Side-chain swaps in a minibinder against DinB

The target is the damage-inducible protein DinB from Sphingobacteriaceae.

Target sequence: MKSHFIDLFNYDYWANCLIQQSIDEKPILNPKIENLFSHLLSAQKIWLNRCINKFEKIELWETKSQLKDMMDKNHQDWIKFLNEIKEEDLEKLIHYQNTKGKTFQLALNNILTHLINHNTYHRGQIVQLLKSDRENLPATDYFLWVIKNADN

Starting binder sequence: MSVKDFLSEEQYEELKSMAGGNAEKIFTEAEKVLEQMGDKAEPFMKEFYRFYKRYYEENGGKVTLQEAFKLLQDVKSMVEDKEYLEENQ

Backbone model:
Amino acid sequence: MKSHFIDLFNYDYWANCLIQQSIDEKPILNPKIENLFSHLLSAQKIWLNRCINKFEKIELWETKSQLKDMMDKNHQDWIKFLNEIKEEDLEKLIHYQNTKGKTFQLALNNILTHLINHNTYHRGQIVQLLKSDRENLPATDYFLWVIKNADN
Amino acid sequence: MSVKDFLSEEQYEELKSMAGGNAEKIFTEAEKVLEQMGDKAEPFMKEFYRFYKRYYEENGGKVTLQEAFKLLQDVKSMVEDKEYLEENQ
């Protein structure tokens, strides 16, 4: 299971890179595109901090360059974390507080699954918003990444 | 409420300069939105300035009146969505 999550997080990074490249390619008037991308990257950082019991205020203000740097660092930090855990850690409960101070607990495997689904959901929203500004939309389906890697 | 209330003097003059001949119409429309925003007025105005400036710089120094009005509405909507997105991370 651990290796499968590492594969999924590598897919997630590949898909996010395609989104980031499309955002950087041309001027974008619609602020919701970058707001959603910032949101999915912030969620990655927030959930990792919860898993390692780190409290950190996430930066509210992002430029395109800052978003790319955050994307890259989030991935590096997540892969490092996933390499360091053991298989049995996937079933362990993570205790955390939400932004309103309410306490929760969630198994690590559910946190990892949530992040993959959450980012896929928001990438879909971003692609729909890009549709009015792009001749070529980024194609981020998981199957495309699998096919691309199989050809190597 | 006025655009000046939420931007630094430097930001205000910069936005006015970038807007050029459209500045009065843009600021009048922005002030209508500010009256609707309540405690979200400051984040609205700061985000509008940020995205207007970036688009101006990336689009060859050009923002049409229609683009500015669309940006006002899209920033308003984005700011109104903030609490939902914070609760759904």

All structures and binding effects here are predictions from computer-generated interfaces, and none is measured.

The binder's E67, in helix 4, rests against the target's L29. What does E67Y do to binding?

Prediction: The mutant binds worse. The tyrosine only grazes the target's I28 and L29, and the binder's L71 loses its own contact with L29. The ring probably fits poorly beside this target loop.

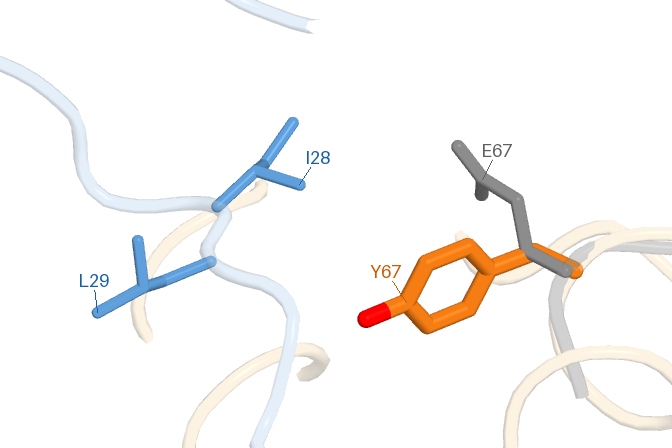
E67Y near the target's I28 and L29, with the old side chain in gray, the new one in orange and target residues in blue. Dashes in these pictures mark polar contacts in a single prediction; the text counts only contacts that most of the models share.

In helix 3, the binder's Y55 lies across the target's P27, I28 and L29. How does Y55N fare?

Prediction: This swap is harmful. Asparagine just brushes I28, while the binder's E58 and E67 lose their target contacts too. A small polar group seems unable to replace a broad ring against this nonpolar stretch.

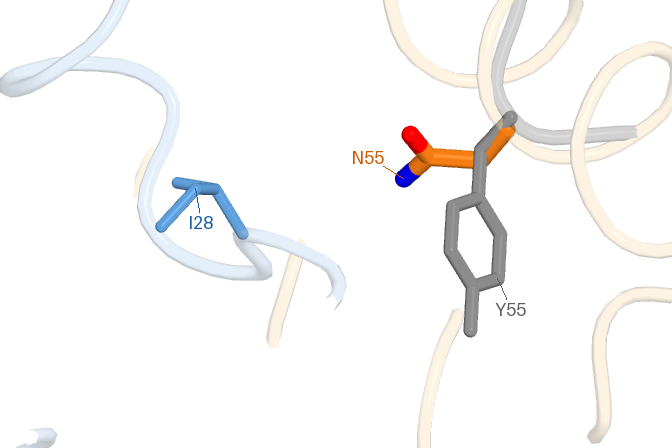
Y55N beside the target's I28, with the old binder overlaid on the new pose.

The binder's R54, also in helix 3, forms a hydrogen bond to the backbone of the target's I28 and a salt bridge with its E34. What happens with R54Q?

Prediction: Binding improves, and this mutant becomes the parent sequence. Glutamine hydrogen-bonds to E34 and touches the target's K64, while the binder's R50 takes over the salt bridge. Some contacts near the binder's C-terminus are exchanged for others. A neutral polar side chain may suit a spot between acidic E34 and basic K64 better than a positive one.

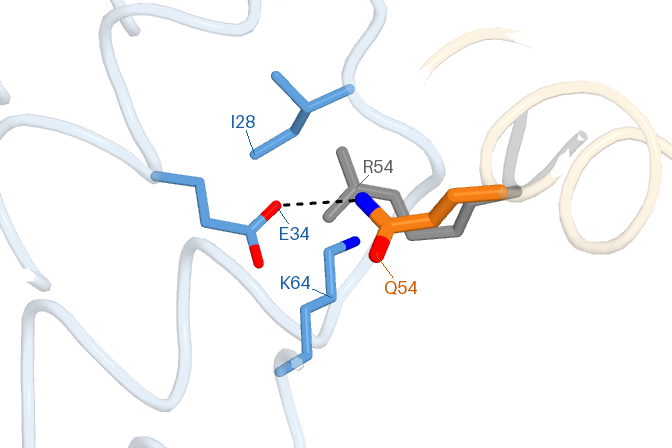
R54Q with the target's I28, E34 and K64.

The binder's Q36, in helix 2, has no lasting contact with the target. Does Q36E matter?

Prediction: The swap is harmless but brings no gain, so the parent sequence stays. Glutamate makes no lasting contact either. A few contacts shift elsewhere, but the added charge is probably too remote to count.

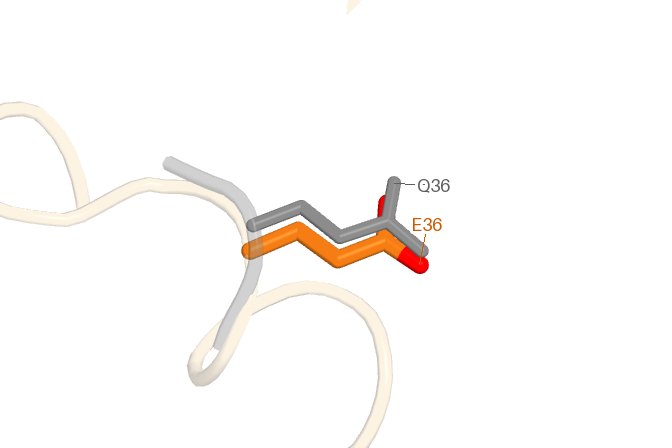
Q36E, with no target residue near enough to be drawn.

At the binder's tip, Q89 hydrogen-bonds to the target's H39 and lies against H39 and A43. What is the effect of Q89L?

Prediction: The mutant binds better and is the new parent sequence. Leucine gives up the hydrogen bond but stays against both residues, and the binder's L85 and E86 gain contacts with the target's W61. Covering the histidine ring and alanine with a nonpolar group appears to be worth more than the lost bond.

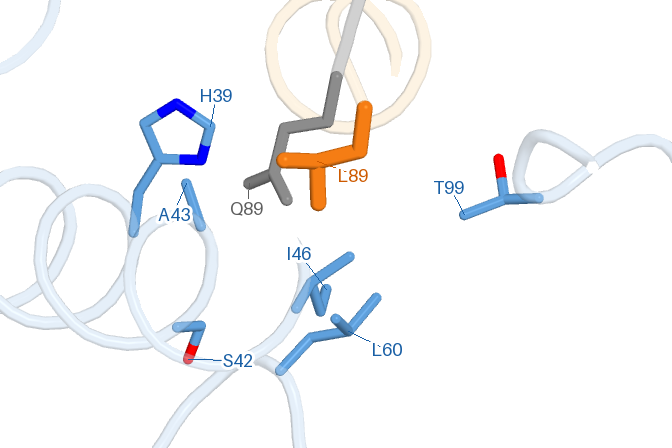
Q89L among the target's H39, S42, A43, I46, L60 and T99.

The binder's N59, in helix 3, touches the target's P27. How does N59R compare with the parent sequence?

Prediction: Binding is far worse. Arginine finds no stable partner, the binder's Q54 loses the target's E34 and K64, and its E67 loses L29. The long, charged side chain may unsettle the seating of helix 3, which would spread the damage beyond one position.

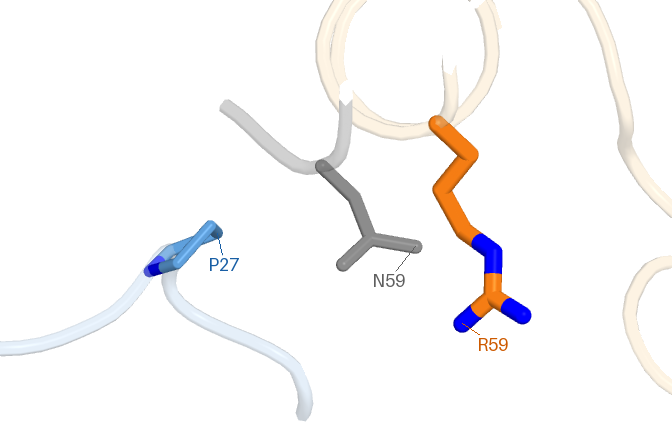
N59R near the target's P27.

In helix 4, the binder's D74 sits against the target's P31. What follows from D74F?

Prediction: The result is weaker binding. The ring reaches the target's L29, N30 and P31, but the binder's V75 loses P31, its K82 loses N35, and contacts at its tip rearrange. The extra bulk or the missing charge may shift helix 4, costing more than the wider contact earns.

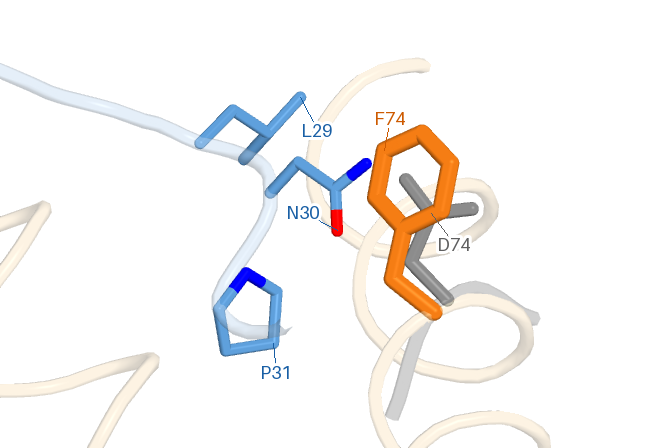
D74F with the target's L29, N30 and P31.

Further along helix 4, the binder's K82 touches the target's N35 and W61. Does K82R change anything?

Prediction: It is helpful, and the parent sequence now carries R54Q+Q89L+K82R. Arginine keeps both contacts and adds a hydrogen bond to N35, with no change elsewhere. Its flat guanidinium group offers more hydrogen-bond donors than lysine and suits an aromatic neighbor, which likely explains the gain.

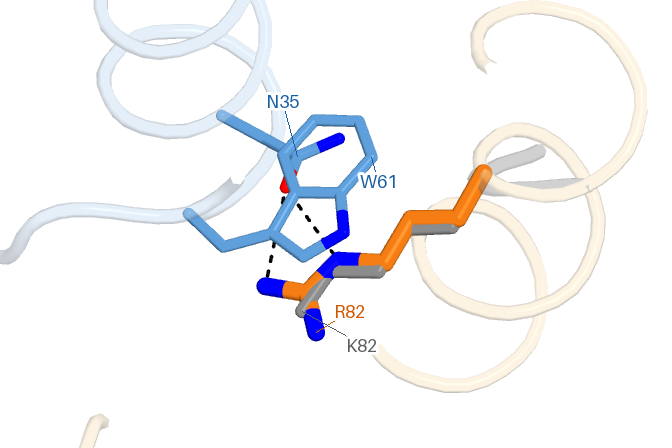
K82R with the target's N35 and W61.

The binder's S77, in helix 4, hydrogen-bonds to the target's K32. What about S77Q?

Prediction: Binding is about the same, and serine stays. Glutamine keeps the hydrogen bond and also leans against K32, but the binder's D81 loses its salt bridge to that lysine. The gain and the loss plausibly cancel.

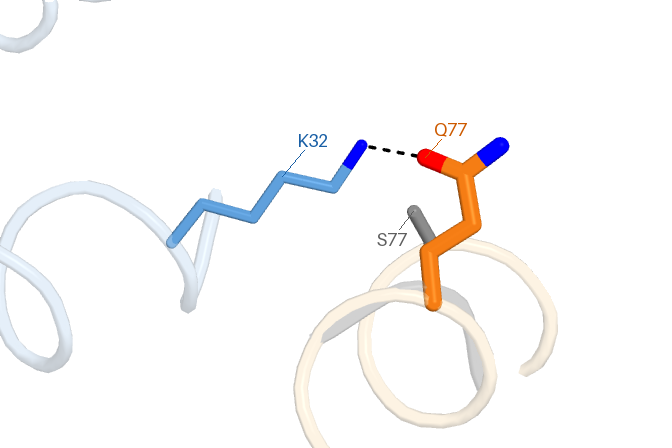
S77Q beside the target's K32.

Near the end of helix 4, the binder's E87 makes only a glancing contact with the target's K100. How does E87Q turn out?

Prediction: There is no real difference, so the swap is set aside. Glutamine is just as loosely associated with K100, suggesting that the charge here contributes little.

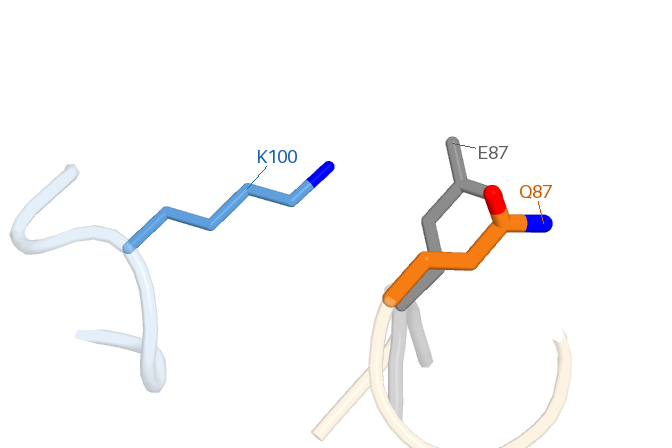
E87Q near the target's K100.

The binder's R50, in helix 3, forms a salt bridge with the target's E34 and touches T63. What does R50L do?

Prediction: Leucine makes the binder bind worse. It holds neither contact, and nothing else compensates. Both the reach and the positive charge of arginine probably matter, since it supplies the salt bridge that position 54 once made.

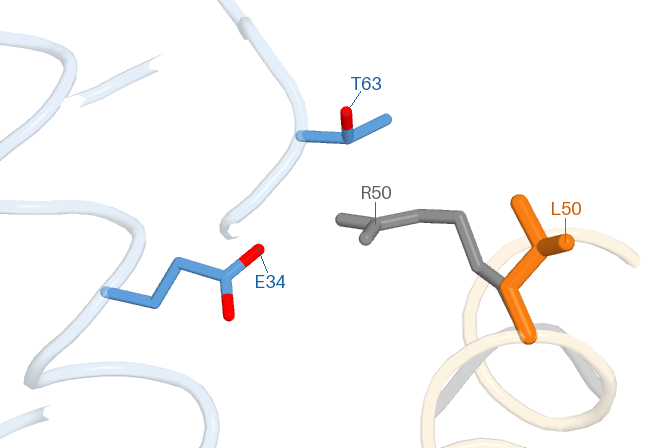
R50L with the target's E34 and T63.

In helix 4, the binder's L85 nestles against the target's L36, H39 and W61. How does L85F affect binding?

Prediction: The swap is neutral and is not carried forward. Phenylalanine keeps those partners and reaches the target's H122, while the binder's E86 loses its packing against W61 and other nearby contacts form. The site seems to accept a larger hydrophobic group without rewarding it.

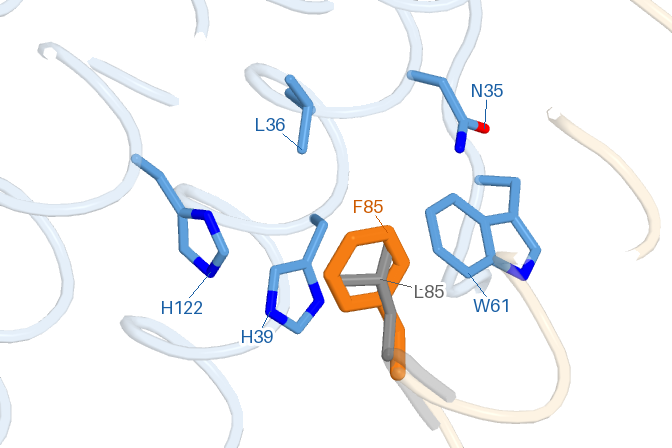
L85F among the target's N35, L36, H39, W61 and H122.

The binder's E67 still rests against the target's L29 in the parent sequence. What happens with E67Q?

Prediction: Binding is essentially unchanged, and glutamate stays. Glutamine has nearly the same shape and preserves the L29 contact. This suggests that the earlier tyrosine suffered from its shape more than from the loss of charge.

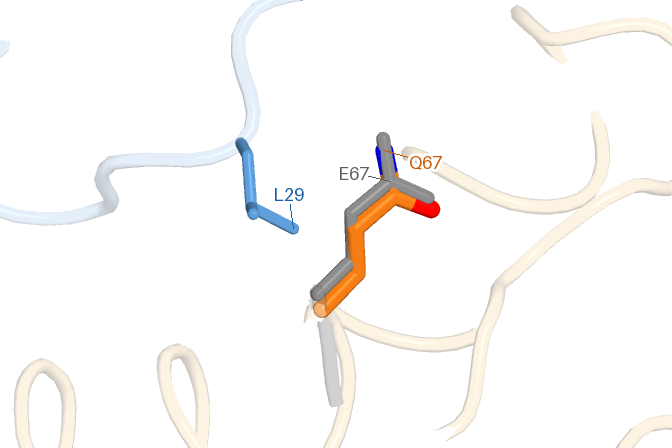
E67Q beside the target's L29.

The binder's D74 lies against the target's P31. How does D74N fare?

Prediction: This mutant binds worse. Asparagine hydrogen-bonds to the backbone of the target's L29 and touches N30 and P31, yet the binder's V75 again loses P31. Because asparagine is about the size of aspartate, bulk cannot explain both results at this position. The negative charge or the preserved V75 contact may be what counts, though the contacts do not settle it.

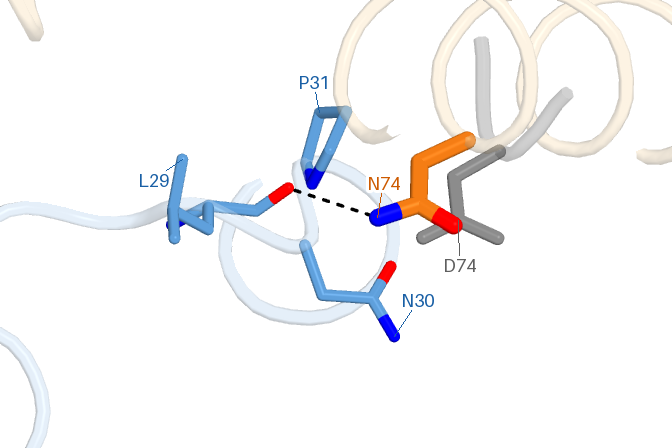
D74N with the target's L29, N30 and P31.

In helix 3, the binder's E58 touches the target's P27 and forms a salt bridge with K64. What is the effect of E58F?

Prediction: The swap harms binding. Phenylalanine keeps P27 but cannot form the salt bridge. The binder's Q54 also loses the target's E34 and K64, and its Y55 loses P27, so the glutamate likely helps hold this part of helix 3 in place.

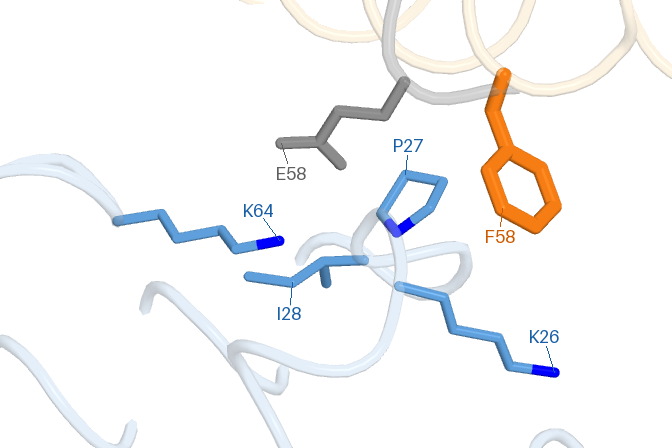
E58F with the target's K26, P27, I28 and K64.

The best design overall is R54Q+Q89L+K82R, which is predicted to bind far better than the starting binder.

Final binder sequence: MSVKDFLSEEQYEELKSMAGGNAEKIFTEAEKVLEQMGDKAEPFMKEFYRFYKQYYEENGGKVTLQEAFKLLQDVKSMVEDREYLEENL

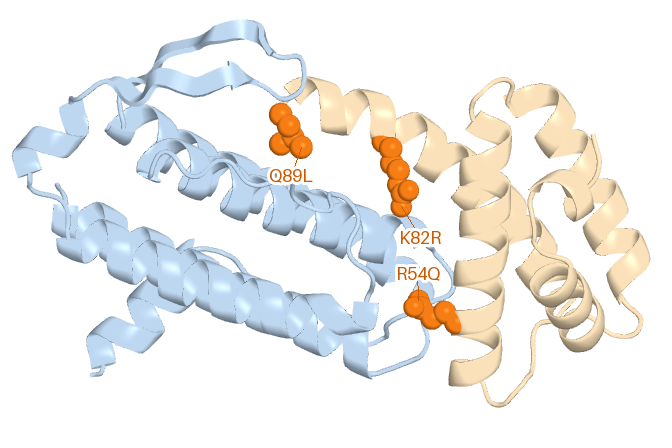
The whole final complex, with the target in pale blue, the binder in pale orange and the side chains that differ from the start as orange spheres.

The predictions favor a binder whose helices 3 and 4 closely cover the target's stretch from P27 to P31. That means a broad ring at binder position 55, a compact asparagine at 59, aspartate at 74 and a slender glutamate or glutamine at 67. The binder's F51, L71, V75 and M78 surround the target's P31 in the model, although no swap tests them.

Around the target's E34 and K64, the predictions favor arginine at binder position 50, neutral glutamine at 54 and glutamate at 58. Further along, they favor arginine at 82 for the target's N35 and W61, leucine or phenylalanine at 85 for L36, H39 and W61, and leucine at 89 for H39 and A43. Binder positions 36, 77 and 87 tolerate the polar swaps tried.

The changes to avoid are shrinking the binder's Y55, replacing its R50 or E58 with a hydrophobic residue, putting a ring at 67, giving up D74 and, above all, placing arginine at 59. An added contact is predicted to bring little, or to do harm, when neighboring residues lose theirs.